User: What chemical problem does this site on the flagellar protein FliL, from Aestuariispira insulae, pose for a minibinder?

Reply: The binder has to cover a greasy helix rich in leucine and methionine, follow an acidic loop, and meet strands where hydrophobic side chains lie among charges and backbone hydrogen-bonding groups. All structures and outcomes here are computed, not measured in experiments.

User: Here is the target: MPPMVQKLKRLLSLACLMLALGYMGGHAAYAEDDDGEALPTYYPLPGLAVQYESKNCGYRTVVIEAQLQLADAKHIERVTAYSPRIMADLYAAVSRYLDKNKKINDNPVKQIIKTVSNKTLGRGQVTDVLIMNVLNH

And the starting binder, mainly two helices: SLSPGGRREQRRMLRRLLRHYERKVISYAAKALRALAARGGGGPAERRLKHYAEKLEDNLRKIADTRAQLAQ

Folding the sequences together gives this model.
Amino acid sequence: MPPMVQKLKRLLSLACLMLALGYMGGHAAYAEDDDGEALPTYYPLPGLAVQYESKNCGYRTVVIEAQLQLADAKHIERVTAYSPRIMADLYAAVSRYLDKNKKINDNPVKQIIKTVSNKTLGRGQVTDVLIMNVLNH
Amino acid sequence: SLSPGGRREQRRMLRRLLRHYERKVISYAAKALRALAARGGGGPAERRLKHYAEKLEDNLRKIADTRAQLAQ
Repeated sequence: MPPMVQKLKRLLSLACLMLALGYMGGHAAYAEDDDGEALPTYYPLPGLAVQYESKNCGYRTVVIEAQLQLADAKHIERVTAYSPRIMADLYAAVSRYLDKNKKINDNPVKQIIKTVSNKTLGRGQVTDVLIMNVLNH
Repeated sequence: SLSPGGRREQRRMLRRLLRHYERKVISYAAKALRALAARGGGGPAERRLKHYAEKLEDNLRKIADTRAQLAQ
């Protein structure tokens, strides 16, 4: 009996089981038109500390911890090299947002981070932004 | 430590990775089956079969690992 054919039979059986389990939980997501064949790559940004003037009195500090989803893992070293410029631009842009809005809403802040990062890194380099934490002081 | 929102983001990230591995399993399973069907042609088809079966196995392990993280 060929051992590779027997191994493939076992692997196919396991694949069917695992895909059936995943299909039940991910059916709607599987219909989305967002995936290429490239492995998603996530880059953690340094904590973004921003001050803003509260409505009542005094200044408050917020620290935003976010990750960039990159289109291509080959560019991680380039992202690291540009990180100081990105963070400086983020500080300015998020400060202006907070001065106007007085609180953090996730979606507007994600869009700011994505737009600012892509301005430095190039169009389409950041495909999504994940906000992992917002720490208020 | 992650905020509740950060936990939701981490789970979203893990689900995207899981979807990627599931697609790879489908792709490599199909390639392995085509290589199996062509095995009467000799050594090149058998080398492709071995390669795709290894890739299939690798991605199945990644599915299992990713699901374990999602369960925690």

Each trial makes swaps in the parent, the best binder so far. Weaker or stronger: the binder with E9T, R19W and V25I?

Reply: Much weaker, by prediction, with no reliable binding pose. In the parent, E9 on the first helix forms a salt bridge with target K110, hydrogen-bonds to the I131 backbone and lies against L130 and M132. Threonine is short and uncharged, which may matter, though the other swaps could contribute.

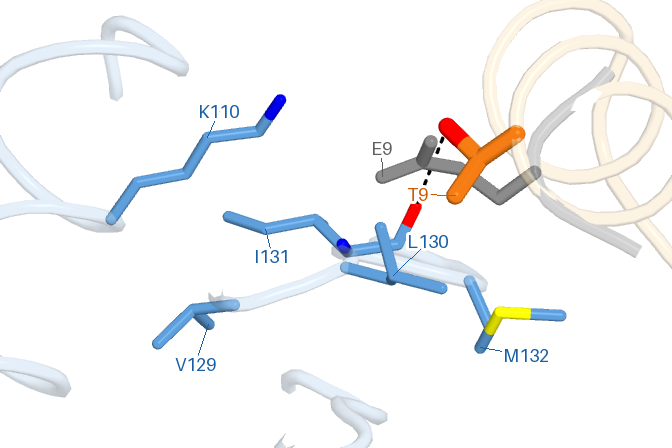
E9T near target K110 and I131, with the old side chain gray, the new one orange and target residues blue. These views use one predicted model apiece and draw its polar contacts as dashes; the text follows the consensus of the predictions, so the two can differ.

User: Do R23Q and A64N weaken or strengthen binding?

Reply: They weaken it in the model. Binder R23 rests against the target's acidic D35, whereas glutamine only grazes Y30. N64 gains contact with target M18, but that may not offset losing a positive charge beside the acidic loop.

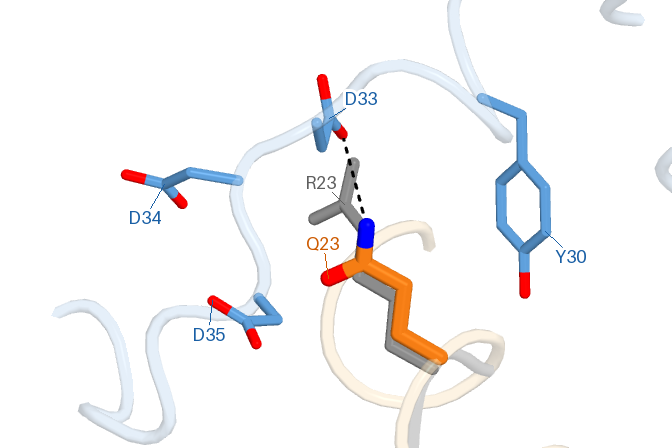
R23Q near target Y30, D33, D34 and D35.

User: Could K24Q, K50H and L60I cost the binder some grip?

Reply: Yes, the predicted grip loosens greatly, and no dependable pose remains. On the parent's second helix, K50 touches target M4 and L60 nestles among L11, L14, A15 and M18. Binder K24 only skims target E37. No single swap can be blamed.

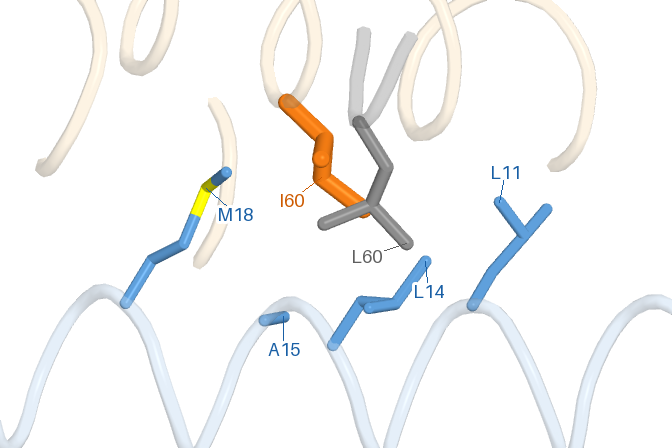
L60I among target L11, L14, A15 and M18.

User: So if I introduce Y21L, V25K and L56F, does binding go down?

Reply: Yes, predicted binding drops steeply, leaving the placement uncertain. The original side chains meet target L39, A15 and L11, respectively. Lysine would bring a charge against the greasy helix, and phenylalanine might crowd it.

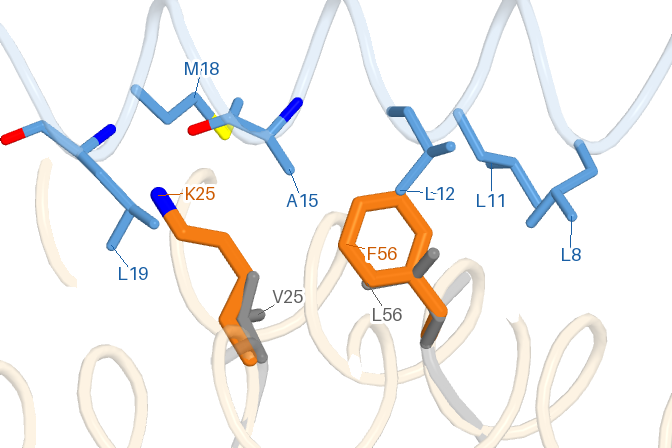
L56F and V25K, laid onto the parent's pose, near target L11, A15 and L19.

User: How's binding affected by H20Y and I63L?

Reply: Positively, in the prediction, so this becomes the parent. Tyrosine keeps histidine's contacts with target L39 and P40 and adds A38, suggesting that a larger ring covers the loop better. L63 meets target M18 as isoleucine did, while binder L60 loses that contact. Either swap could be responsible.

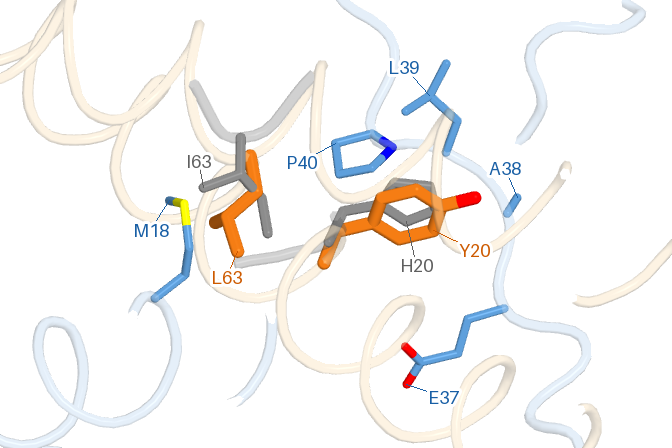
H20Y and I63L with target M18, A38, L39 and P40.

User: Weaker or stronger: the binder with G6A and R39K?

Reply: Far weaker as modelled, without a trustworthy pose. Binder G6 only brushes target I131 and M132, and binder R39 hardly reaches target V5. Such faint contacts don't explain the result.

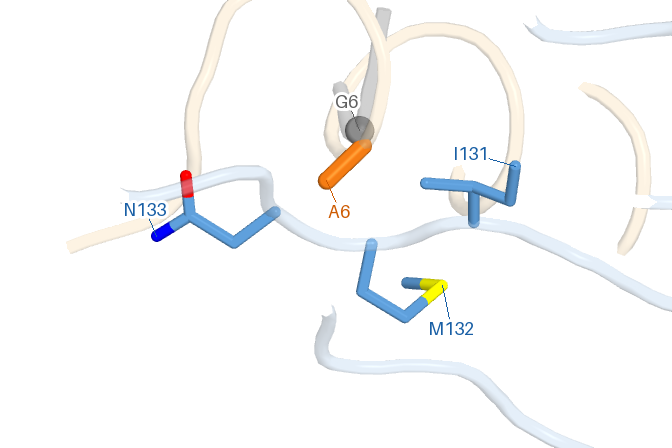
G6A, laid onto the parent's pose, beside target I131, M132 and N133.

User: Do K50Y and L60I weaken or strengthen binding?

Reply: Neither; predicted binding is about steady, and the parent stays. Tyrosine takes over the contact with target M4, and isoleucine keeps L11, L14 and A15. L60I is tolerable in this setting, so it may not have caused the earlier loss.

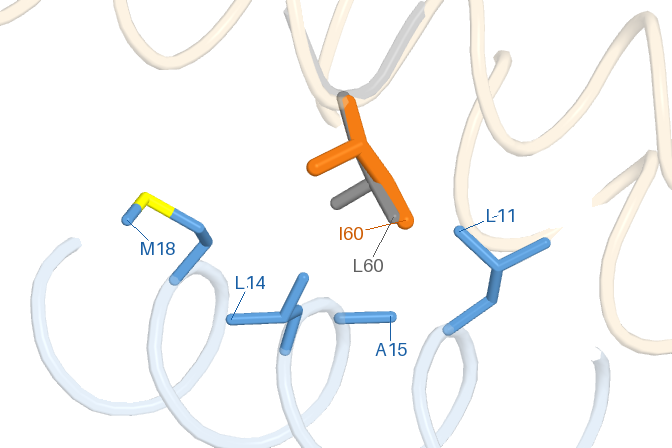
L60I beside target L11, L14, A15 and M18.

User: Could R16I, Y21G and K31E cost the binder some grip?

Reply: Yes, the computed grip loosens sharply, with no convincing pose. Isoleucine cannot make R16's hydrogen bonds to target Y42 and Q69, and glycine removes the ring covering target L39. Either loss could matter; binder K31 has no lasting contact.

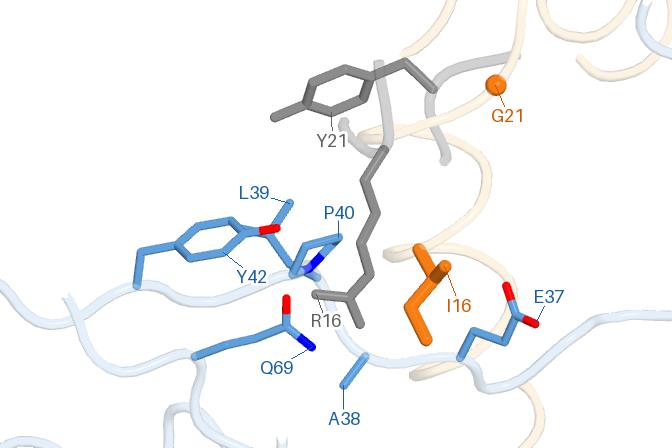
R16I and Y21G, laid onto the parent's pose, near target L39, Y42 and Q69.

User: If I introduce A32G, L33M and A45R, does binding go down?

Reply: No, it is predicted to go up, and all three carry forward. Glycine mostly gives up alanine's contact with target L8, methionine keeps L12, and R45 stays off the interface. Elsewhere, binder V25, L36 and A53 gain target L19, V5 and L8, respectively, while binder L49 loses its hold on M4. The helices may settle together better.

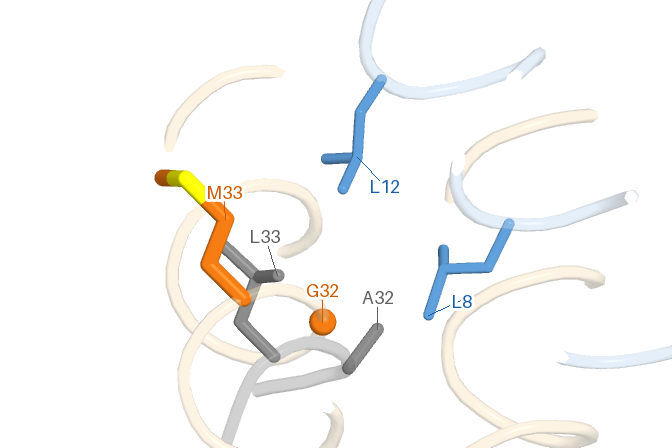
L33M and A32G against target L8 and L12.

User: How's binding affected by L17W and L49A?

Reply: The modelled effect is positive, making this the parent. Where leucine touched target P40, tryptophan spans L39, P40 and Y42 and hydrogen-bonds to the P40 backbone, something its ring NH allows. On the second helix, alanine sits against target M4, V5 and L8, which leucine only skimmed, perhaps because a smaller side chain lets the helices approach. Both swaps could contribute.

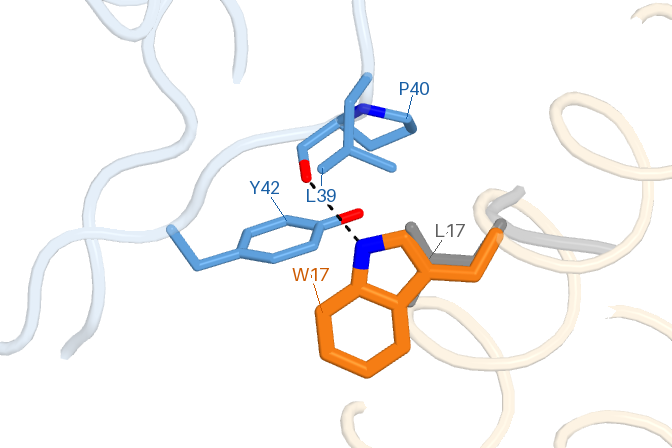
L17W with target L39, P40 and Y42.

User: Weaker or stronger: the binder with S1D and R19Q?

Reply: Weaker, the prediction says. Binder position 1 keeps its backbone hydrogen bond to target N133, and position 19 trades a glancing contact with target E32 for packing against H27. Both swaps make the binder more negative, which may suit the acidic loop poorly.

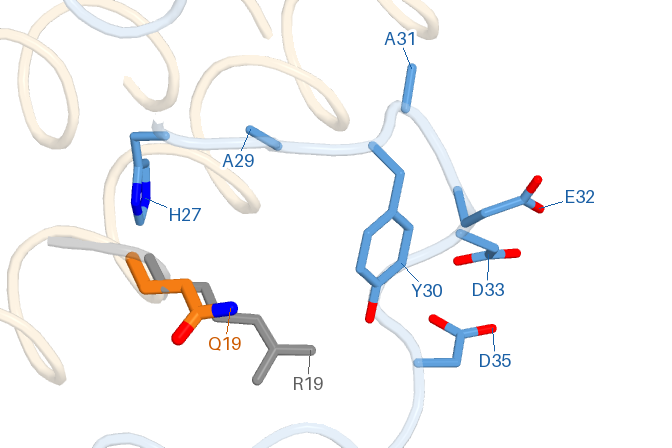
R19Q near target H27, E32, D33 and D35.

User: Do R23Q and E57Q weaken or strengthen binding?

Reply: They weaken predicted binding greatly, and the binder shifts. Q23 loses arginine's hydrogen bond to the target's G36 backbone. Q57 loses both the salt bridge to target K7 and the contact with L11. That charge pair may help align the helices, though R23Q has now accompanied two losses.

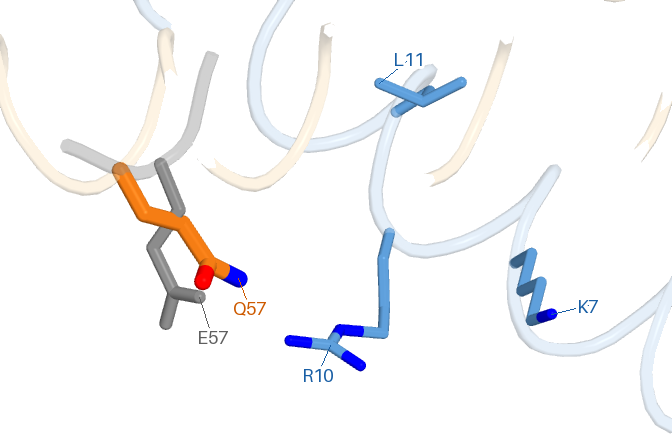
E57Q near target K7, R10 and L11.

User: Could L2N and L60F cost the binder some grip?

Reply: Yes, much of it, in the model. Polar asparagine gives up leucine's contact with target M132. Phenylalanine keeps target L14 but loses A15 and M18, and several first-helix contacts disappear too. The ring may be too bulky where leucine and isoleucine fit.

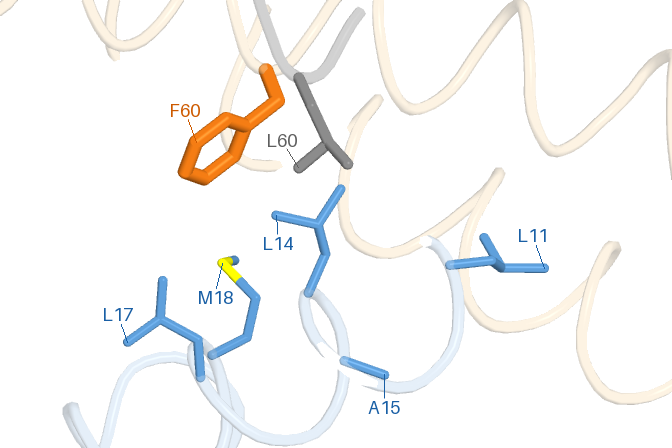
L60F near target L14, A15 and M18.

User: If I introduce S1H, G41D and E54D, does binding go down?

Reply: No, it is expected to hold roughly steady, so the parent is kept. Binder position 1 bonds to target N133 through its backbone, which histidine preserves. Binder D41 has no lasting contact, and D54 just grazes target K7.

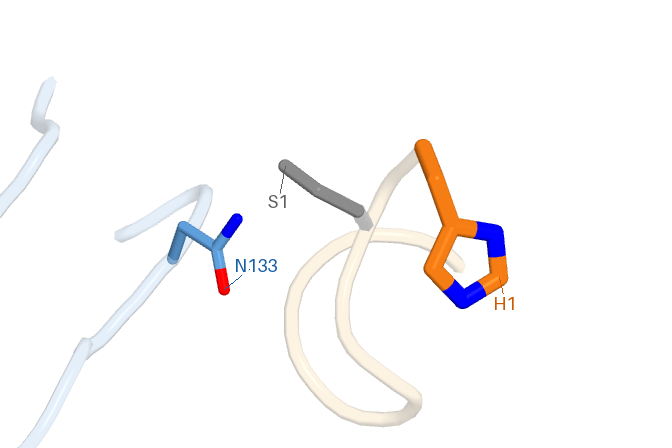
S1H beside target N133.

User: How's binding affected by S3Y, K24R and A29Y?

Reply: Very negatively, by prediction. Y3 hydrogen-bonds to target D106 and spreads over I131 to V134, but serine's bonds to M132 and N133 vanish, as do the contacts of binder S1 and L2. Y29 gains target L12, while R24 remains peripheral. The new rings may displace a better-fitting arrangement.

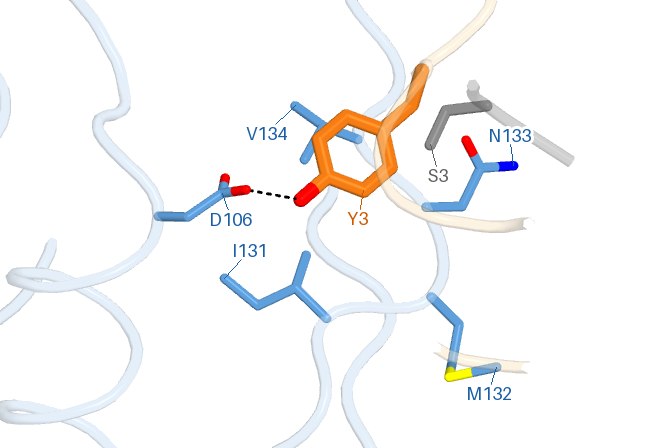
S3Y near target D106, I131, M132, N133 and V134.

User: Weaker or stronger: the binder with E9D, Y20R and L63G?

Reply: Much weaker as computed, with no credible pose. Aspartate keeps the charge but may not reach both target K110 and I131. The other swaps remove the ring covering target E37 to P40 and the leucine against M18, so the cause is unresolved.

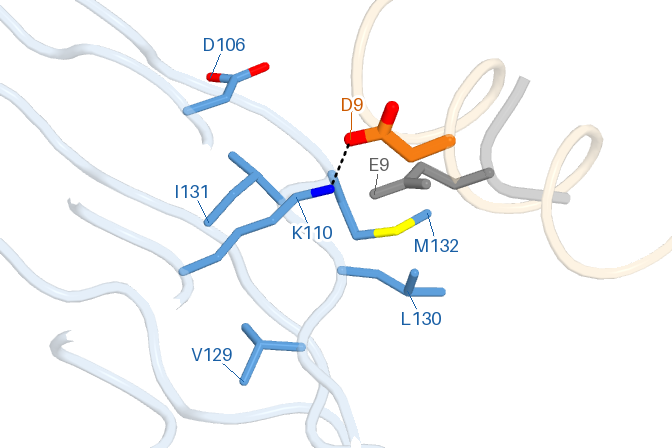
E9D near target K110, L130, I131 and M132.

User: Do E9S and V25I weaken or strengthen binding?

Reply: They weaken it greatly in the prediction. Serine still hydrogen-bonds to the target's I131 backbone but loses the K110 salt bridge and the packing against L130 and M132. I25 keeps valine's contacts with target A15 and L19. Glutamate's length and charge therefore look important, although no trial changes it alone.

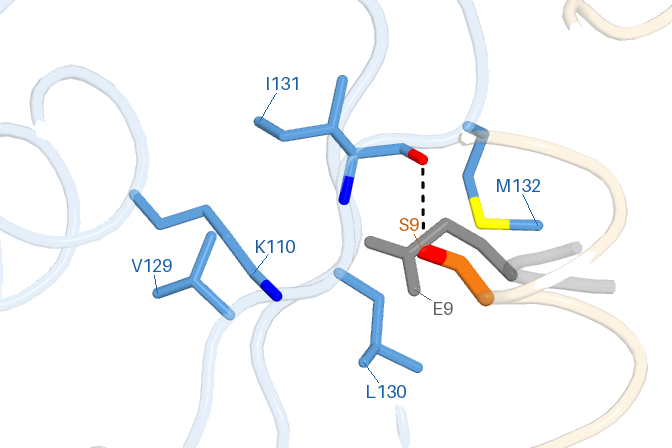
E9S near target K110, L130, I131 and M132.

User: Which design is best overall, and what does this target want?

Reply: The best carries L17W, H20Y, A32G, L33M, A45R, L49A and I63L. It has a confident modelled interface and is predicted to bind far better than the start.

Its sequence is: SLSPGGRREQRRMLRRWLRYYERKVISYAAKGMRALAARGGGGPRERRAKHYAEKLEDNLRKLADTRAQLAQ

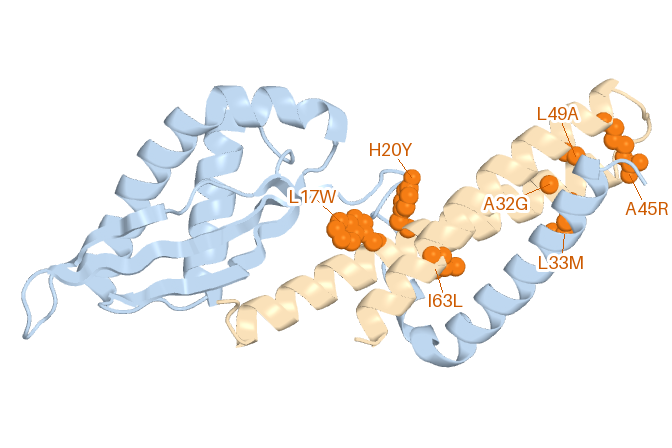
The whole final complex, with the target pale blue, the binder pale orange and side chains that differ from the start as orange spheres.

At the target's strands, the predictions favor binder L2 against M132, a small S3 bonding to the backbone, a long acidic E9 reaching K110 and I131, and R16 meeting Q69 and D128. Over the target's loop around L39 and P40, they favor aromatics at binder positions 17, 20 and 21, with R23 nearby.

Along the greasy helix, they favor flexible or aliphatic hydrophobic side chains at binder positions 25, 33, 56, 60 and 63, small ones at 32 and 49, and E57 paired with target K7.

Since the swaps come in groups, each preference is an inference. The predictions argue against shortening E9, neutralizing R23 or E57, putting a charge at binder position 25, stripping the aromatics from the loop, or placing bulky rings at binder positions 3, 56 and 60.